Designing a minibinder for an MmcQ/YjbR family DNA-binding protein

Target sequence: MDYSAVREHALGLPETREDFPFGPEARVFKVANKMFGLLSFTEWNGHTGVGRLNLKCNPTEALMLRDLFAAVIPGYHMNKTHWNSVMLDGTVPAPEIARMIDRSYGLVVKSLPRATRRGMELRWGEAALYR

Starting binder sequence: DEEAAETLTRIFRRLMENEEPVRIYRNPEGRWTLKDLDPGERQLLPLPPNVAAMSEAEMAAAVRKILRDYMGYD

All structures and binding effects described here are predicted by computation, and none comes from an experiment.

What happens when the binder's Tyr73 becomes glutamate? Y73E is predicted to be very harmful. In the starting design, our first incumbent, this loop tyrosine rests against the target's Met78 and Asn79. With glutamate, the binder has no reliable placement. A charged side chain is probably a poor substitute for a ring beside the nonpolar methionine.

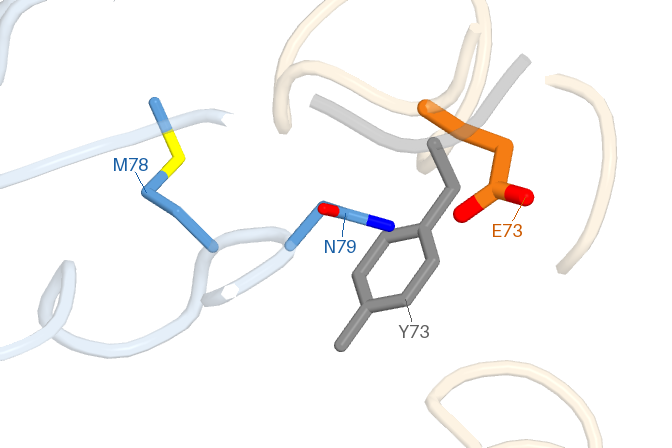
Y73E beside target Met78 and Asn79, with the old side chain gray, the new one orange and target residues blue. Dashes in these pictures mark polar contacts in a single prediction; only those that persist from model to model count as bonds in the text.

How does tryptophan fare at binder loop position 17? E17W is predicted to be harmless but brings no gain, so the incumbent stays. Glu17 hydrogen-bonds to the target's Asn79, whereas tryptophan only grazes target Thr81. The backbone of binder Gly72 picks up a hydrogen bond to Asn79.

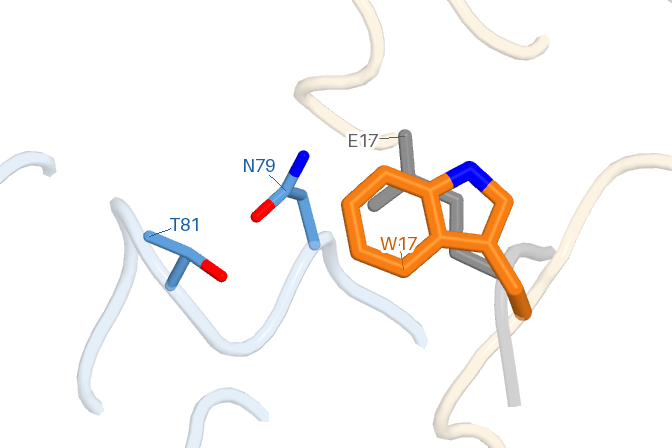
E17W with target Asn79 and Thr81.

What if binder Tyr73 loses only its hydroxyl? Y73F is predicted to bind about as tightly as the incumbent and is not adopted. Phenylalanine still lies against target Met78 and Asn79, although binder Pro39 and Met71 lose their packing on target Tyr76 and His77, respectively. Together with Y73E, this suggests that the ring matters and the hydroxyl is optional.

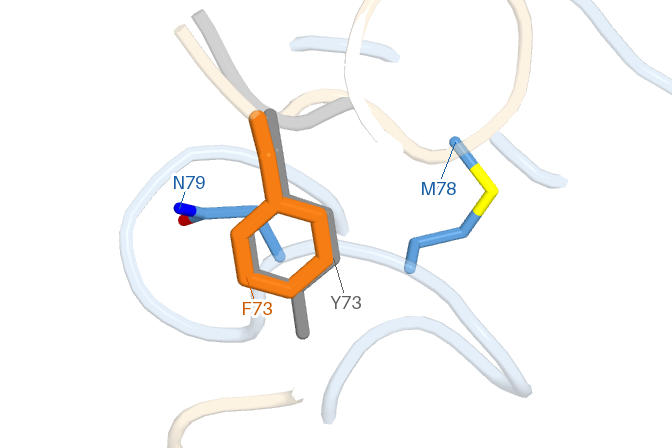
Y73F with target Met78 and Asn79.

What does lengthening binder Asn18 to glutamine do? N18Q is predicted to be neutral, and the incumbent stands. This loop asparagine has no consistent partner on the target. Glutamine reaches target Lys80, while binder Pro39 loses its contact with target Tyr76. A new contact need not mean a better design.

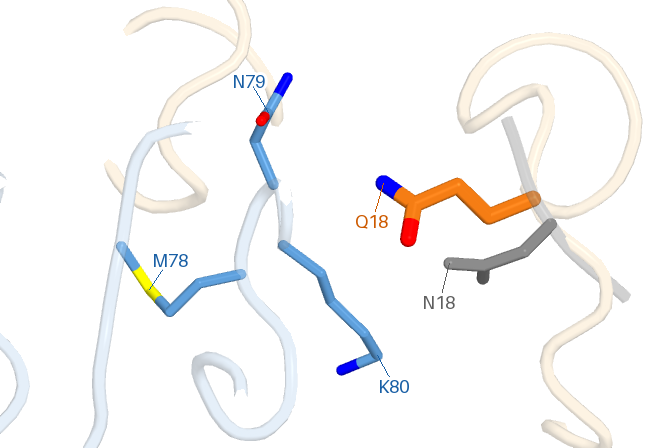
N18Q with target Met78, Asn79 and Lys80.

How does the binder respond to phenylalanine at loop position 20? E20F is predicted to bind more weakly and is dropped. Glu20 lies along the target's Lys80 and forms a salt bridge with it, while the variant has no dependable binding arrangement. Phenylalanine cannot pair with the lysine's positive charge, which may account for the loss.

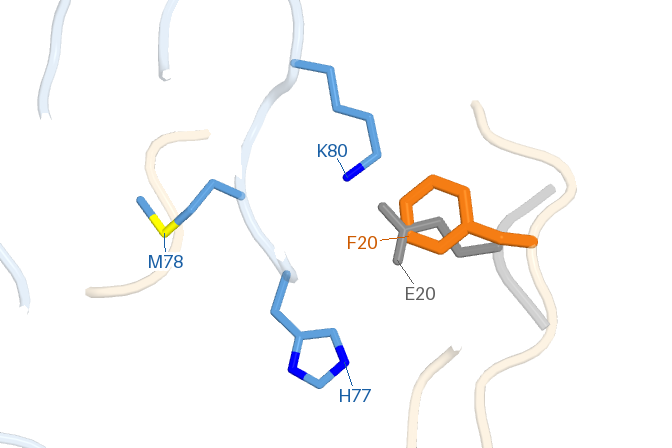
E20F, laid onto the earlier design's pose, with target His77, Met78 and Lys80.

What follows from putting aspartate at position 70, in the binder's second helix? Y70D is predicted to be harmful and is set aside. Like tyrosine, aspartate touches target Pro21 and Phe22, and it adds a salt bridge to target Lys30. Nearby contacts rearrange: the backbones of binder Arg68 and Gly72 bond to target Lys34 and Trp83, respectively, and binder Met71 meets target Phe22 but loses its backbone hydrogen bond to target Asn79. The additions apparently cannot repay the loss of that bond and of a broad aromatic surface.

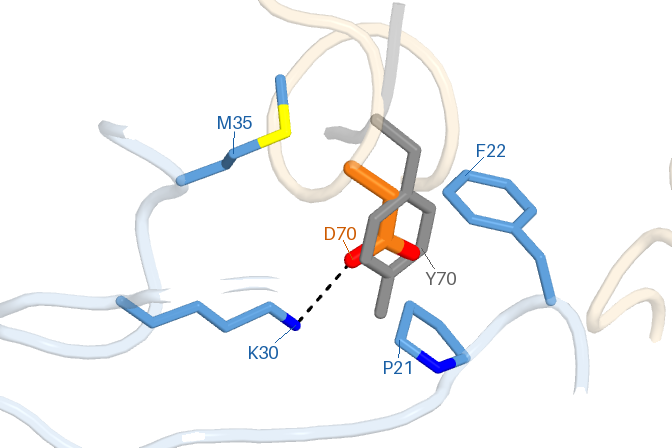
Y70D with target Pro21, Phe22, Lys30 and Met35.

What about isoleucine at binder loop position 71? M71I is predicted to bind far more weakly, leaving the incumbent in place. Met71 packs against target His77 and makes the backbone-to-backbone hydrogen bond with Asn79. The variant cannot be positioned with confidence. Isoleucine is also hydrophobic, but it branches at the beta carbon, next to the backbone, and may crowd this close approach.

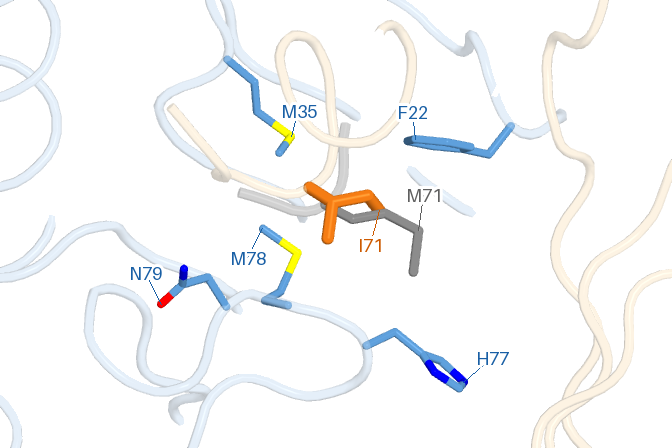
M71I with target Phe22, Met35, His77, Met78 and Asn79.

And leucine at the same position? M71L is predicted to be harmful, though less so than M71I, and is not kept. The backbone bond to target Asn79 survives, but the side chain lies against target Phe22 instead of His77. Branching one carbon farther out seems easier to accommodate, though still less suitable than methionine's flexible chain.

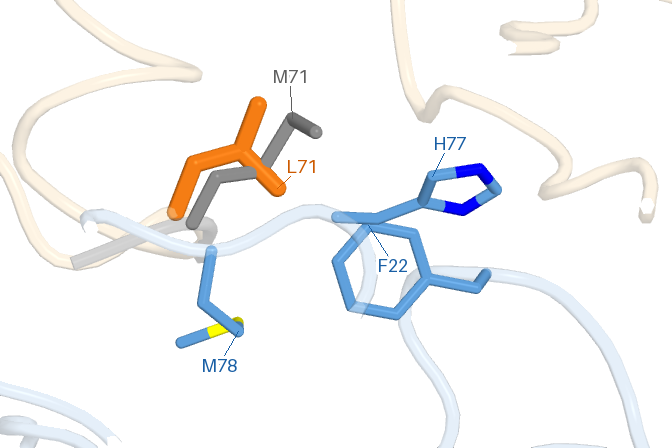
M71L with target Phe22, His77 and Met78.

What changes when Gln43, in the binder's third strand, becomes leucine? Q43L is predicted to make little difference, so the incumbent remains. Leucine keeps the packing on target Phe22 but cannot form glutamine's hydrogen bond to His77. Binder Asp36 also loses its bond to His77, and Pro39 leaves target Tyr76. New hydrogen bonds from binder Glu19 and Tyr73 to the backbones of target Lys80 and Met78, respectively, may compensate.

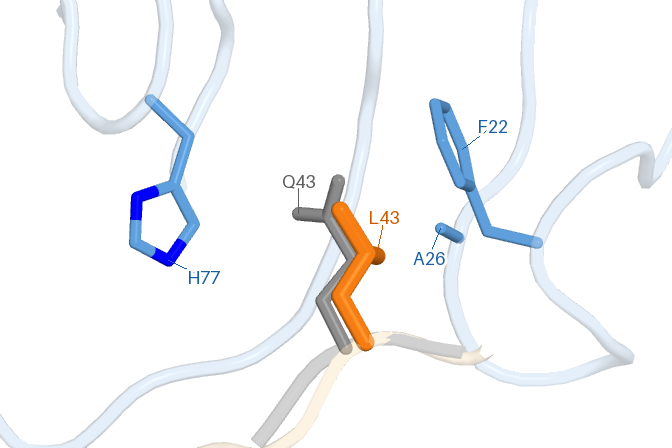
Q43L with target Phe22, Ala26 and His77.

What is the effect of giving binder Gly72 a side chain? G72Q is predicted to be severely harmful and is discarded. This loop glycine only brushes target Met35, Met78, Asn79 and Trp83, yet with glutamine no convincing complex emerges. There may be no room for a side chain, or the loop may need a backbone shape that glycine adopts most easily.

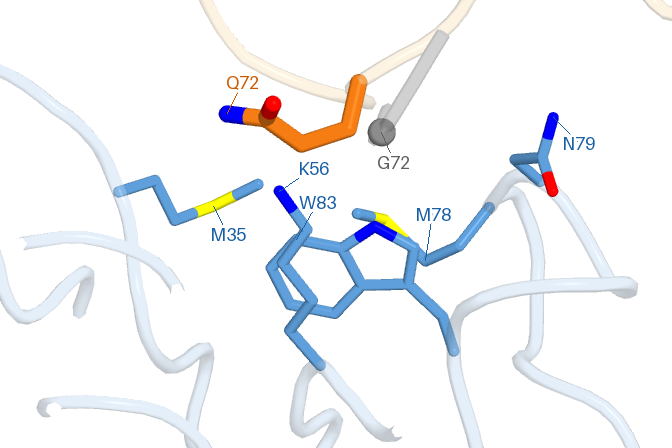
G72Q with target Met35, Lys56, Met78, Asn79 and Trp83.

How does leucine do in place of binder Glu17? E17L is predicted to be harmless, with no advantage over the incumbent, which stays. The hydrogen bond to target Asn79 disappears and leucine finds no lasting partner, while binder Glu19 and Tyr73 gain the same bonds seen with Q43L. Since tryptophan is also tolerated, Glu17's bond looks dispensable.

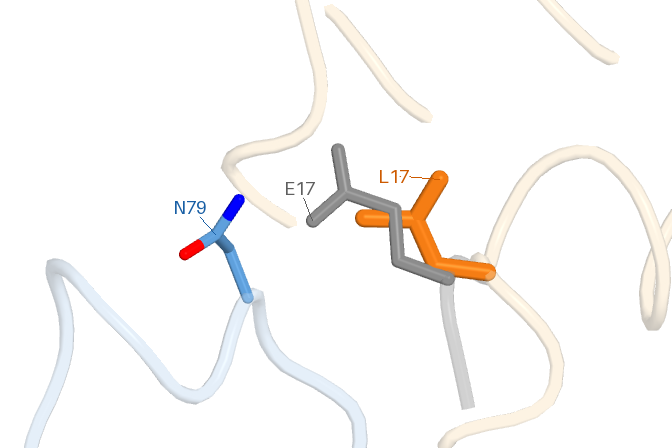
E17L with target Asn79.

What does threonine do at binder position 71? M71T is predicted to bind much more weakly and is rejected. Where methionine engages target His77 and Asn79, threonine leaves the binder's placement uncertain. Threonine is small and polar but shares isoleucine's beta branch, which strengthens the suspicion that shape is the problem.

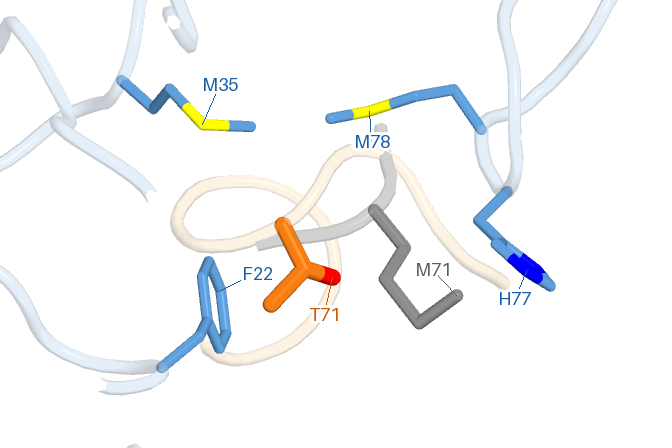
M71T with target Phe22, Met35, His77 and Met78.

What happens when binder loop residue Pro39 becomes threonine? P39T is predicted to be helpful, and this variant becomes the incumbent. Proline packs against target Tyr76, whereas threonine hydrogen-bonds to it. Binder Asp36 stops packing on Tyr76, and Met71 on target His77. A polar partner may suit this tyrosine, though removing proline's backbone constraint could also contribute.

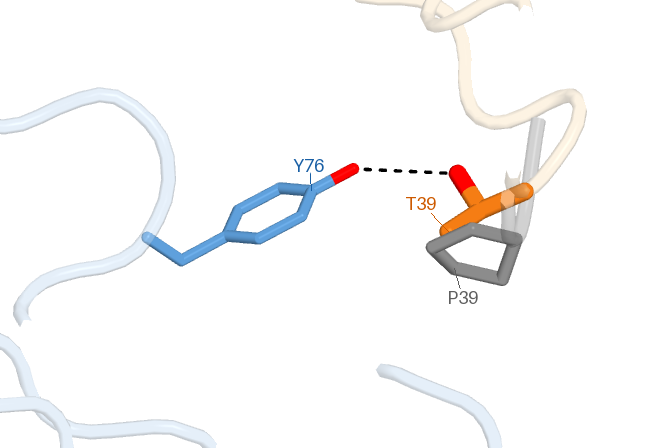
P39T with target Tyr76.

How does methionine compare with binder Tyr70? Y70M is predicted to bind more weakly than the new incumbent, which is retained. In that incumbent, Tyr70 covers target Pro21, Phe22 and Lys30 and hydrogen-bonds to the lysine. Methionine keeps only Pro21 and Phe22, although binder Leu44 gains contact with target Gly23 and Met71 returns to target His77. Aspartate offers charge and methionine offers nonpolar bulk, but this site seems to prefer tyrosine's ring and hydroxyl together.

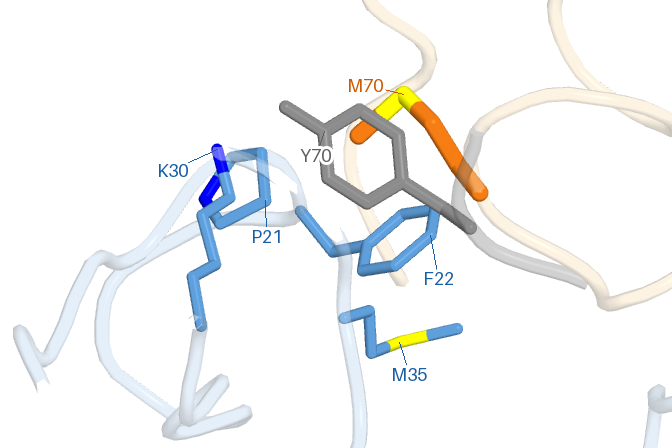
Y70M with target Pro21, Phe22, Lys30 and Met35.

What comes of replacing Glu41, in the binder's third strand, with valine? E41V is predicted to be very harmful and is not carried forward. Glutamate forms a salt bridge with target Arg52, hydrogen-bonds to Thr42 and lies against Tyr76. Valine retains just a glancing contact with Tyr76, though binder Met71 regains target His77. A short nonpolar side chain probably leaves this polar patch unsatisfied.

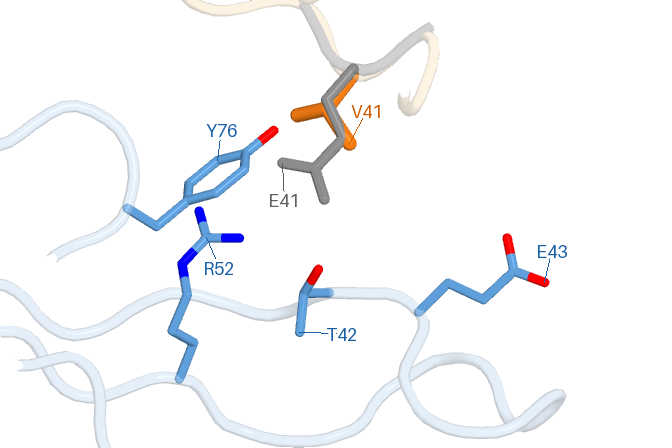
E41V with target Thr42, Glu43, Arg52 and Tyr76.

How does arginine fare at binder position 71? M71R is predicted to bind more tightly and takes over as the incumbent, retaining P39T. Met71 had only its backbone bond to target Asn79. Arginine keeps this and adds a hydrogen bond to the backbone of target His77. Binder Met16 and Val22 now pack on target Met78 and His77, respectively, and the backbone of Gly72 bonds to Asn79. Meanwhile, binder Asp36 stops packing on His77, and Thr39 loses its bond to target Tyr76. Like methionine, arginine is long and unbranched near the backbone, which probably lets it fit while its tip supplies a hydrogen-bond donor.

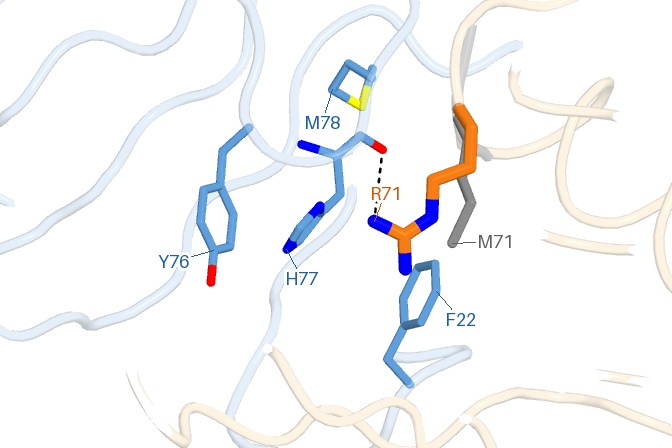
M71R with target Phe22, Tyr76, His77 and Met78.

The best design overall is P39T/M71R. It is predicted to bind far more tightly than the starting design, and its interface is modelled with confidence.

Final binder sequence: DEEAAETLTRIFRRLMENEEPVRIYRNPEGRWTLKDLDTGERQLLPLPPNVAAMSEAEMAAAVRKILRDYRGYD

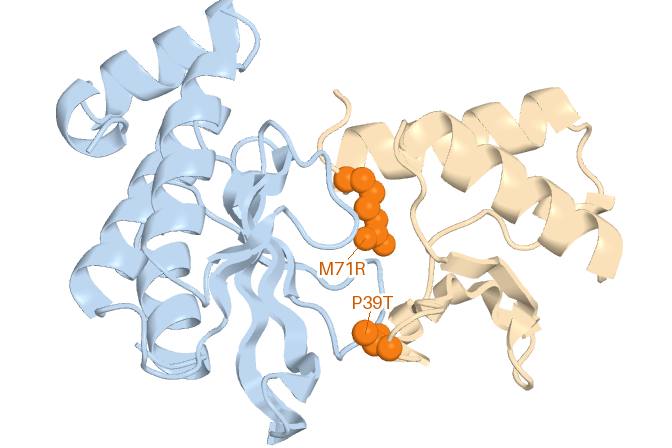
The whole final complex, with the target pale blue, the binder pale orange and the side chains that differ from the start as orange spheres.

What, then, does this target want from a binder? Along its loop from Tyr76 to Lys80, the predictions favor a long, flexible residue at binder position 71, with arginine the best tried, followed by glycine at 72 and an aromatic ring at 73. Binder Met16 and Val22 add packing around target His77, and Asp36 hydrogen-bonds to Tyr76 and His77. Threonine is favored over proline at binder position 39, although its bond to Tyr76 does not persist in the final model.

The predictions also favor binder glutamates at 41 and 20, facing target Arg52 and Lys80, respectively, and tyrosine at 70 against target Pro21, Phe22 and Lys30. Binder Gln43, Leu44 and Pro46 also cover Phe22. Binder positions 17, 18 and 43 tolerate the mutations tried. The changes to avoid, by these predictions, are nonpolar replacements for the two glutamates, branched residues at 71 (especially beta-branched ones), a bulky side chain at 72, and loss of the ring at 70 or 73.